The starting design is a nanobody set against a mostly helical face of a DUF1801 domain-containing protein from Bacteroidota.

Target: MAKTKPTDQNVTDFINAIPHETRRKDGFFILDMMKRITGLEPVIWGPSIIGFGSYHYKYDSGHEGDAPLIAFSPRKQHQVLYVLSNFKGQEELLKKLGKYKTGKVCLYVTRLENIDLEVLEEIVQKAWDHNTK

Starting nanobody: QVQLQESGGGLVQPGGSLRLSCAASGYTDNPYRMNWVRQAPGEGREWVSGIYVIGGITYYADSVKGRFTIARDNVKNTLYLLMDSLKSDDTAVYYCARRVRVSRNELGFDYWGQGTQVTVSS

In silico complex, binder last:
């Protein structure tokens, strides 16, 4: 995400082109959720990251760039959600979520049917609130 | 404004099948999430199954997994519950509930139907 840039690619066309039916349908669900939470239109960053909002970063090394405030990426094996902002209560919500994996800033979900979507919405809402304060 | 009406209940023997329907009357709504909930005599309400309109993602209580199927007819905006392998424990009044969109970015409160009786008896 750090070196990806926004594009003019149409988000609906991108998701519709995903061949895996579950990935495609889950993608539209996440798209709707994040549009509703943020009130923003999505932008595709790089080849596959559907992002909402943007912020500028600059590391002590001098490396700088832009990134979305929250985002997701429908991948071949799972959805990647860029929503782990270390907000208050994050770990407690993750314990209630269902079947998932995490990276440093990423939440990985193979199928939305394997998680509680009300808990997911709370995670996304809190990440958005945290990242926009 | 929107009134939900369940139908398709009745008396059936153990092992039998029923298909419940839930139709909206009045003005056309814009549903977001739909659920089936049941209440057995003398008990509280128990969530049975749910579906999200966008994505078609379905969920089931453990007590009904593999026996019940929730489905939505997008054209008729009608919710169904196909119940197979019915047991006496499934005897209850079955309600549908739905949450609708109020605007592009806003969801409303849940609306409930009037219920339909399912009785599983030998």
């Amino acid at each position: 995400m750090a070196k990806t840039k926004p594009t003019d690619q149409n988000v609906t066309d991108f998701i519709n082109a995903i061949p895996h039916e579950t990935r495609r349908k889950d993608g539209f669900f996440i798209l709707d959720m994040m549009k509703r939470i943020t009130g923003l239109e999505p932008v595709i960053w790089g080849p596959s990251i559907i992002g909402f909002g943007s912020y500028h970063y600059k590391y002590d090394s001098g490396h700088e760039g832009d990134a979305p405030l929250i985002a997701f990426s429908p991948r071949k094996q799972h959805q990647v959600l860029y929503v782990l902002s270390n907000f208050k209560g994050q770990e407690e919500l993750l314990k209630k979520l269902g079947k998932y994996k995490t990276g440093k800033v990423c939440l990985y979900v193979t199928r939305l049917e394997n998680i509680d979507l009300e808990v997911l919405e709370e995670i996304v809402q809190k990440a958005w609130d945290h990242n926009t304060k | 404004q929107v009134q939900l009406q369940e139908s398709g209940g009745g008396l059936v023997q153990p092992g039998g099948s029923l298909r419940l329907s839930c139709a909206a009357s009045g003005y056309t709504d814009n549903p977001y999430r739909m659920n089936w909930v049941r209440q057995a005599p003398g008990e509280g309400r128990e969530w049975v199954s749910g579906i999200y309109v966008i994505g078609g993602i379905t969920y089931y209580a453990d007590s009904v997994k593999g026996r019940f199927t929730i489905a939505r007819d997008n054209v008729k905006n009608t919710l169904y519950l196909l119940m197979d392998s019915l047991k006496s424990d499934d005897t209850a009044v079955y309600y549908c509930a739905r949450r609708v969109r109020v605007s592009r970015n806003e969801l409303g409160f849940d609306y409930w139907g009037q219920g339909t009786q399912v009785t599983v008896s030998s």

All structures and binding effects described here are computed, and none has been measured. Residues are numbered sequentially along each chain, with no antibody numbering scheme.

In the binder's CDR2, Y52, I54, I57 and Y59 cover a hydrophobic patch formed by target F28, F29, L112 and L117. Charged residues surround it. Target E118 takes a hydrogen bond from binder Y52 and a salt bridge from R33 in CDR1. Binder Y32 and L107 lie against target R36. In CDR3, R101 pairs with target D32 but also sits near the like charge of R36.

Each mutant is built on the running best and compared with it.

## Mutant 1: Y59→K

This CDR2 mutation is predicted to strengthen binding. Tyrosine hydrogen-bonds to the backbone of target L112 and I115 and rests on E113 and L117. Lysine keeps all of this and also bonds to the E113 backbone, although binder I54 loses touch with target F29. A flexible chain ending in an ammonium group probably suits this cluster of backbone carbonyls. K59 is carried forward.

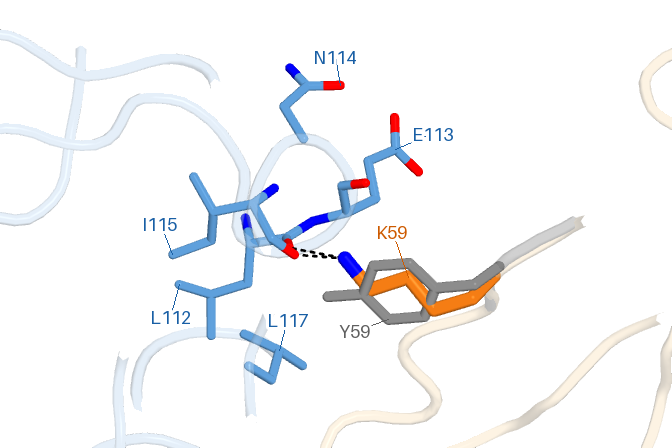
Y59→K beside target L112, E113, N114, I115 and L117, with the old side chain gray, the new one orange and target residues blue. Throughout, dashed lines are the polar contacts of just the one model drawn; a bond that most other predictions lack is treated as absent in the text.

## Mutant 2: I54→N/L107→V

The pair is strongly disfavored by the calculation, which finds no reliable placement for the binder. Beforehand, I54 lies against target F28 and D32, while L107 in CDR3 only grazes target R36. A polar amide beside the phenylalanine is a plausible cause, but the two mutations are not separated.

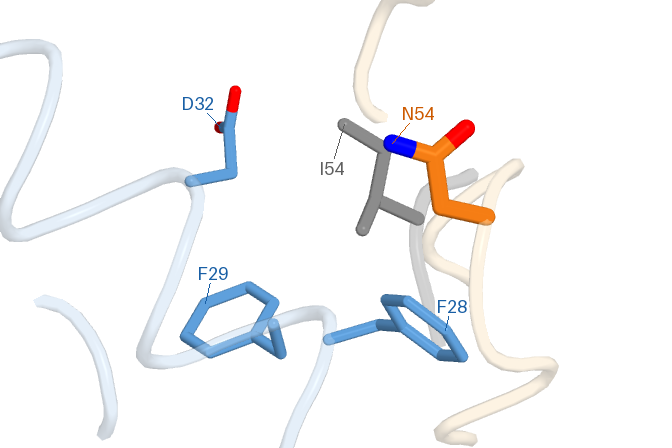
I54→N laid onto the earlier pose, near target F28, F29 and D32.

## Mutant 3: Y52→H/I54→T

Together these are predicted to be very harmful, and no trustworthy complex emerges. Y52 normally covers target F29 and L117 while bonding to E118. Histidine has less reach, and threonine offers target F28 less hydrocarbon than isoleucine does, so both may erode the hydrophobic center.

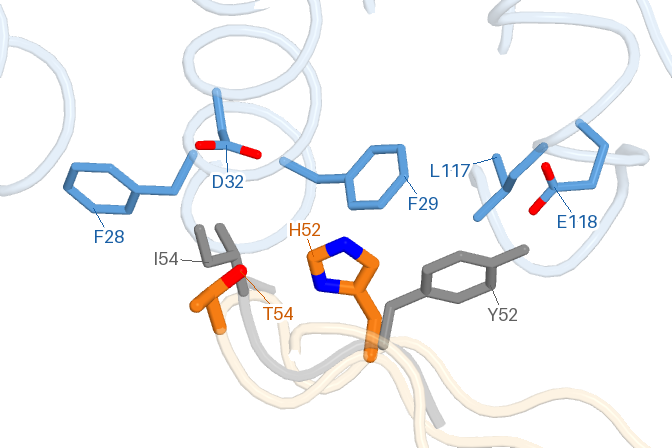
Y52→H/I54→T laid onto the earlier pose, with target F28, F29, D32, L117 and E118.

## Mutant 4: I54→V/V102→P

The calculation favors this pair. V54 keeps isoleucine's contacts with target F28 and D32. In CDR3, V102 has no lasting contact, whereas proline settles against target R36 and E121.

Neighboring binder residues change partners too. R101 leaves both its salt bridge with target D32 and the repulsion of R36. R104 trades a salt bridge with target E41 for one with E122 and lies along E118, though near the positive K96. Proline may shape the loop to fit, but neither mutation can be credited alone. Both are kept.

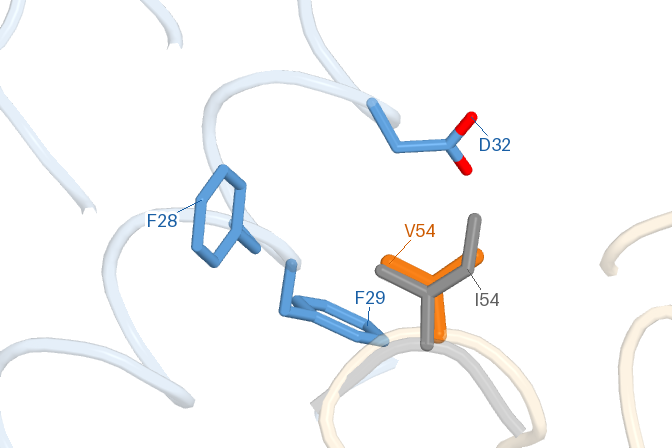
I54→V beside target F28, F29 and D32.

## Mutant 5: D29→F/P31→L

These CDR1 mutations are predicted to weaken binding greatly, leaving the binder's position uncertain. Neither original residue holds the target steadily, so lost contacts do not explain the result. Aspartate and proline may instead support the loop's shape.

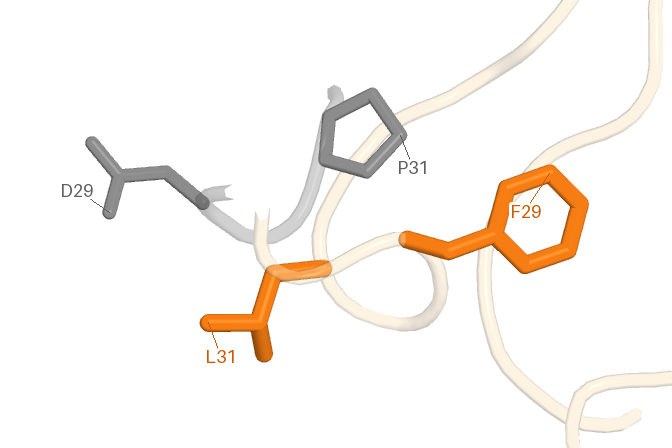
D29→F/P31→L laid onto the earlier pose, with no target residue close enough to draw.

## Mutant 6: G108→A

Adding a methyl group at this CDR3 position is predicted to be harmless but brings no gain. Neither glycine nor alanine engages the target consistently, and the running best keeps G108.

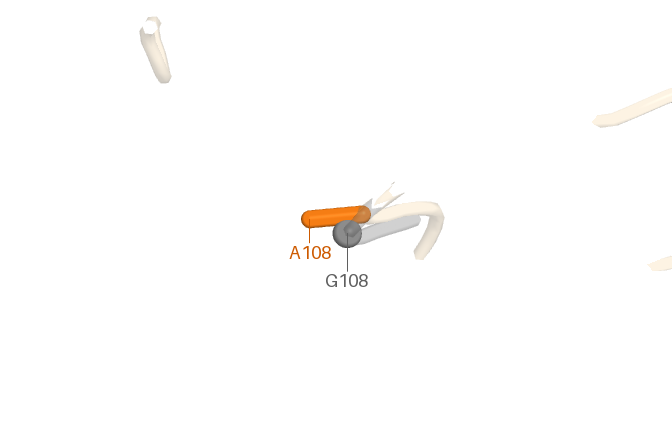
G108→A, with no target residue within drawing range.

## Mutant 7: V54→H

Histidine here is strongly disfavored by the calculation. It stays against target D32 and forms a hydrogen bond to it, but gives up valine's contact with F28. The new polar bond apparently cannot make up for lost nonpolar packing.

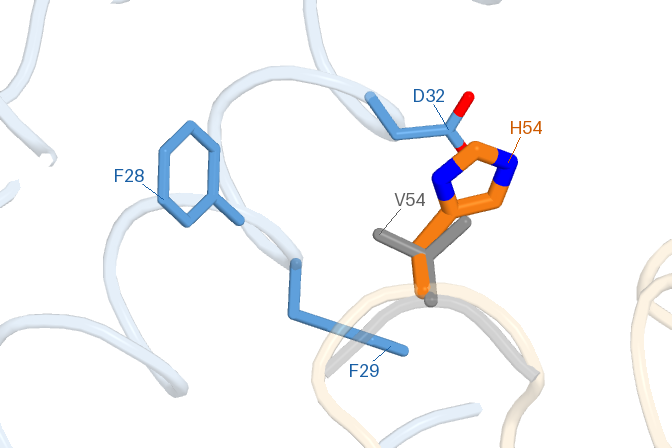
V54→H near target F28, F29 and D32.

## Mutant 8: M34→D/E106→K

This combination is predicted to be helpful and becomes the running best. Position 34 in CDR1 and position 106 in CDR3 make no persistent target contact before or after, so the contacts offer no explanation. Lysine might suit the acidic target surface nearby. Position 34 usually points into a nanobody's core, so aspartate there deserves caution on folding grounds.

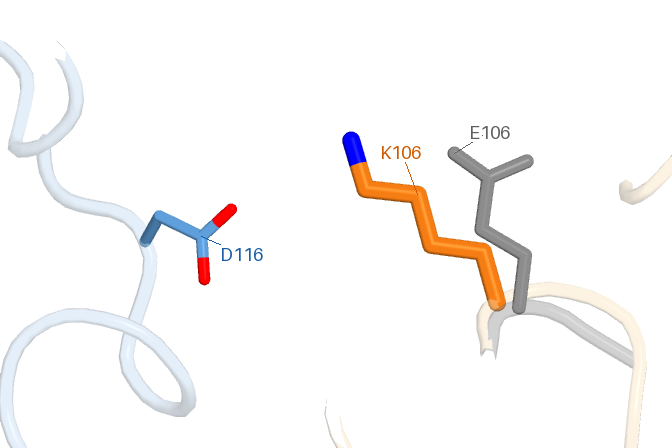
E106→K with target D116.

## Mutant 9: Y32→D

This mutation is predicted to weaken binding sharply. In the running best, binder Y32 hydrogen-bonds to target E118. Aspartate instead forms a salt bridge with target R36, but lands near the negative charges of target D32 and E121. Binder V54 also loses its packing with target F28, and binder Y52 its packing with E118. Repulsion and looser packing probably outweigh the new ion pair.

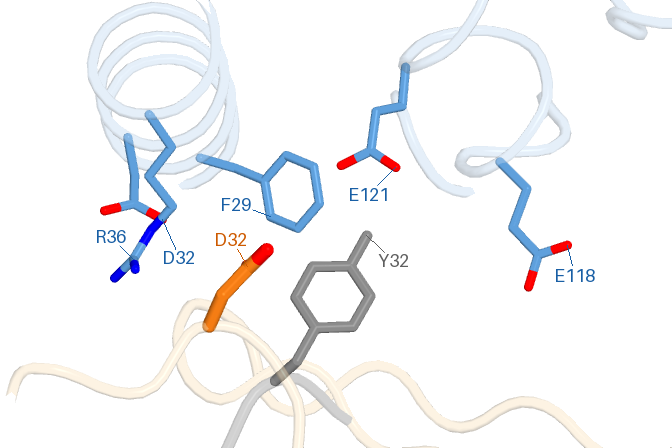
Binder Y32→D among target F29, D32, R36, E118 and E121.

## Mutant 10: R33→A/R104→L

Replacing both arginines leaves predicted binding about the same. The salt bridges from R33 to target E118 and from R104 to target E122 disappear, but so does the repulsion from K96. Leucine rests on target E118 and V119, and binder Y32 gains contact with target F29. These gains may offset the losses, and the running best retains its arginines.

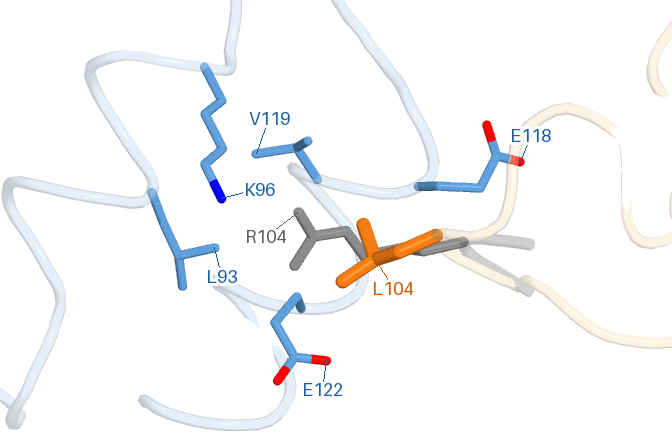
R104→L among target L93, K96, E118, V119 and E122.

## Mutant 11: V54→I/K59→Y

Restoring these two starting residues is predicted to be very harmful. Isoleucine touches target F28 and D32 as valine does, but tyrosine lacks lysine's bond to the target E113 backbone. Binder Y52 also stops packing against target E118. These modest contact changes only partly explain so large a setback.

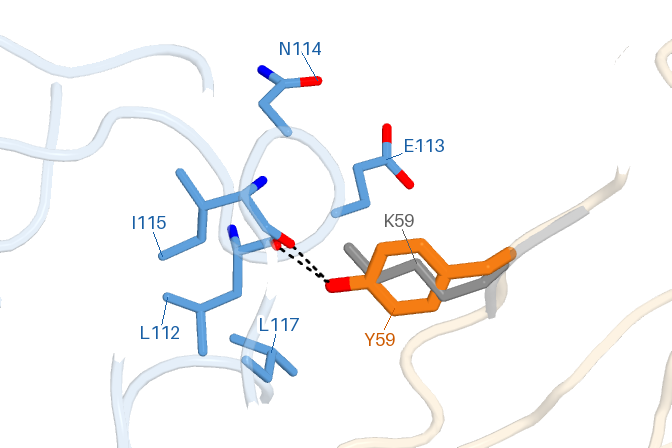
K59→Y beside target L112, E113, N114, I115 and L117.

## Mutant 12: Y32→E/Y52→P

The calculation heavily disfavors this pair and yields no dependable binding arrangement. Both tyrosines donate hydrogen bonds to target E118, which neither new side chain can do. Glutamate also brings negative charge toward an acidic area, while proline removes the ring covering target F29 and L117 and may distort CDR2.

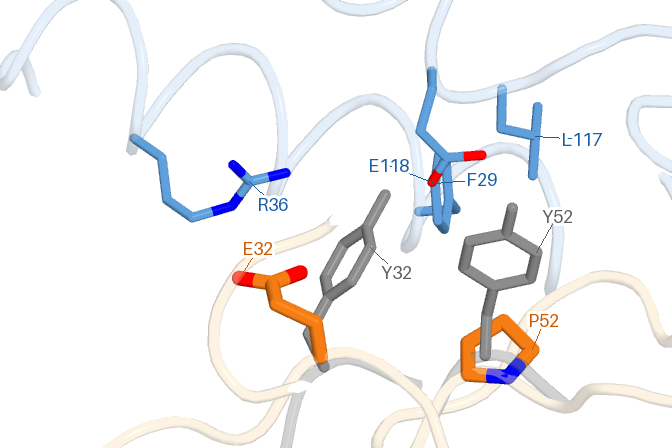
Y32→E/Y52→P laid onto the earlier pose, with target F29, R36, L117 and E118.

## Mutant 13: Y52→H/G55→W

These mutations are predicted to weaken binding severely, and the binder cannot be placed with confidence. Y52 is again removed from the hydrophobic patch, and G55, which only brushes target K25, acquires a bulky ring that may not fit. Every mutant so far that replaces Y52 fares badly, though each carries a second mutation.

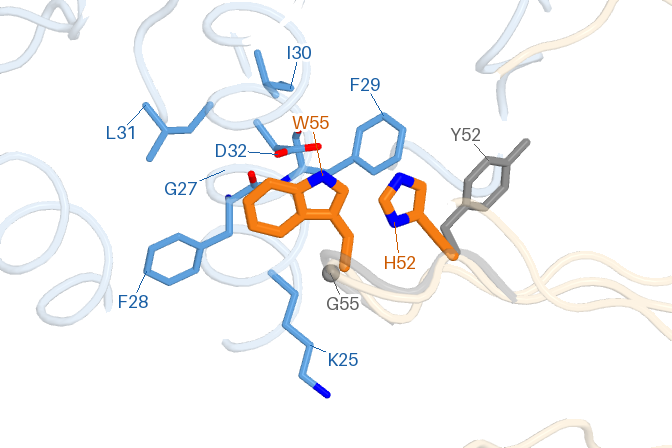
Y52→H/G55→W laid onto the earlier pose, near target K25, F28, F29 and D32.

## Mutant 14: Y32→W

Tryptophan is predicted to be harmful. In place of tyrosine's bond to target E118, it spreads over target F29, D32, M33, R36 and E121 and hydrogen-bonds to E121. The binder shifts, gaining bonds from its CDR1 backbone to target R36. Meanwhile binder Y52 switches from target E118 to E121, and binder I57 leaves target L112. The larger ring seems to win its contacts at the expense of CDR2's fit.

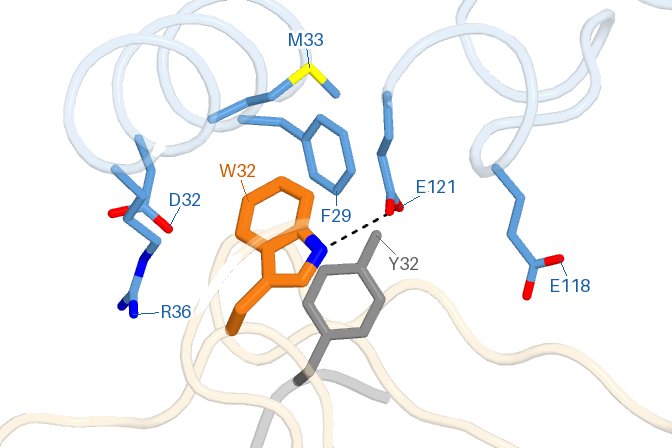
Binder Y32→W among target F29, D32, M33, R36, E118 and E121.

## Mutant 15: P102→N/S103→R

This CDR3 pair is strongly disfavored by the calculation. Asparagine loses proline's seat on target R36 and E121. S103 only skims target E118, and arginine does little more, brushing E118 and E121. Binder Y32 moves its bond from E118 to E121. Binder R99 and R101 gain salt bridges to target E118 and D32, respectively, but these apparently do not compensate for the lost packing.

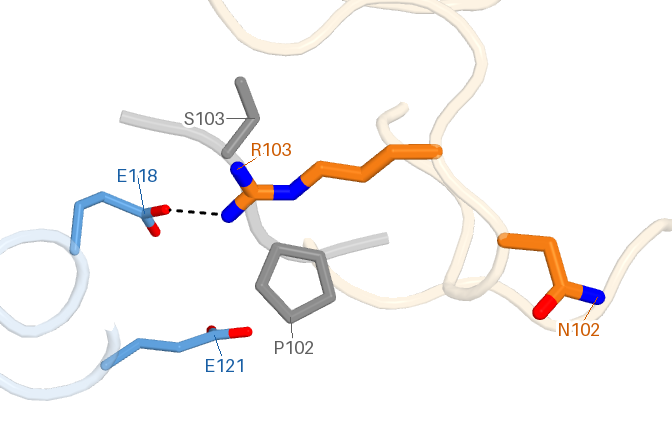
P102→N/S103→R near target E118 and E121, with the old binder laid onto the new pose.

## Mutant 16: K59→Y

On its own, this reversion is predicted to weaken binding. The bond to the target E113 backbone is lost again. Target E118 loses its salt bridge with binder R33 and its packing with Y52, while gaining packing with binder Y32 and a bond from the S103 backbone. Lysine is thus preferred in two different backgrounds. The setback is smaller than with V54→I/K59→Y, suggesting that valine at 54 also contributes.

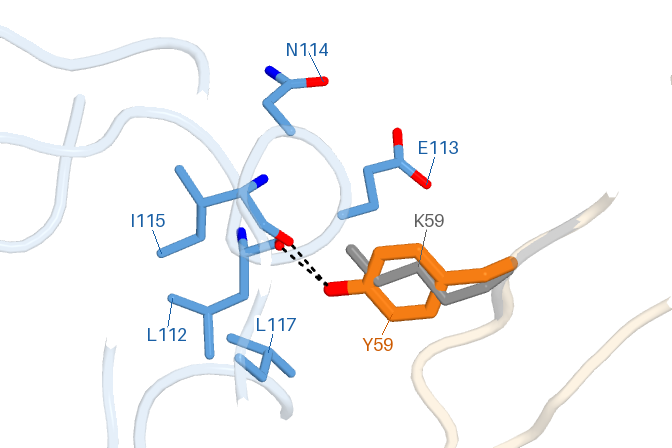
K59→Y with target L112, E113, N114, I115 and L117.

## The final design and its interface

The best design overall is mutant 8, which carries M34→D/I54→V/Y59→K/V102→P/E106→K. It is predicted to bind far better than the start, and its interface is modelled with confidence.

Final nanobody: QVQLQESGGGLVQPGGSLRLSCAASGYTDNPYRDNWVRQAPGEGREWVSGIYVVGGITKYADSVKGRFTIARDNVKNTLYLLMDSLKSDDTAVYYCARRVRPSRNKLGFDYWGQGTQVTVSS

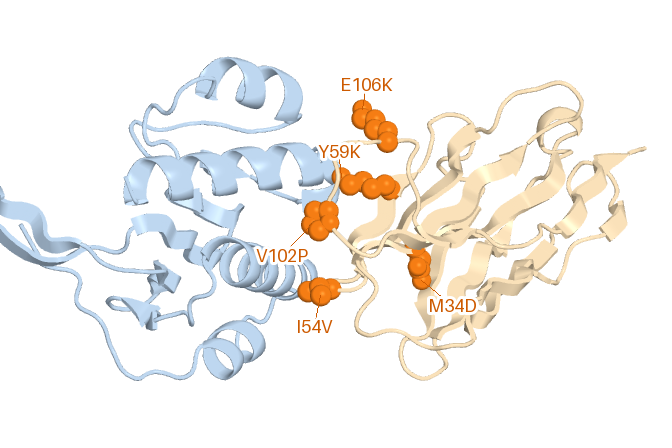
The whole final complex, with the target pale blue, the binder pale orange and side chains that differ from the start as orange spheres.

The predictions favor a binder whose CDR2 covers target F28, F29, L112 and L117. That means a small nonpolar side chain at 54, alongside tyrosine at 52 and isoleucine at 57, although 52 is never varied alone and 57 is never varied at all. At 59 they favor lysine, which bonds to the backbone of target L112, E113 and I115.

Around this center, they favor binder Y32 joining Y52 in bonding to target E118, and a CDR3 with proline at 102 against target R36 and E121. The salt bridges of binder R33 and R104 appear replaceable when nonpolar contact takes over. Binder D34 and K106 are favored as a pair, for reasons the contacts do not reveal.

The predictions argue against polar side chains at binder position 54, acidic or oversized ones at 32, and the paired mutations that remove Y52, P102, or D29 and P31. On this surface, a new hydrogen bond or salt bridge is not expected to help if it costs the existing packing.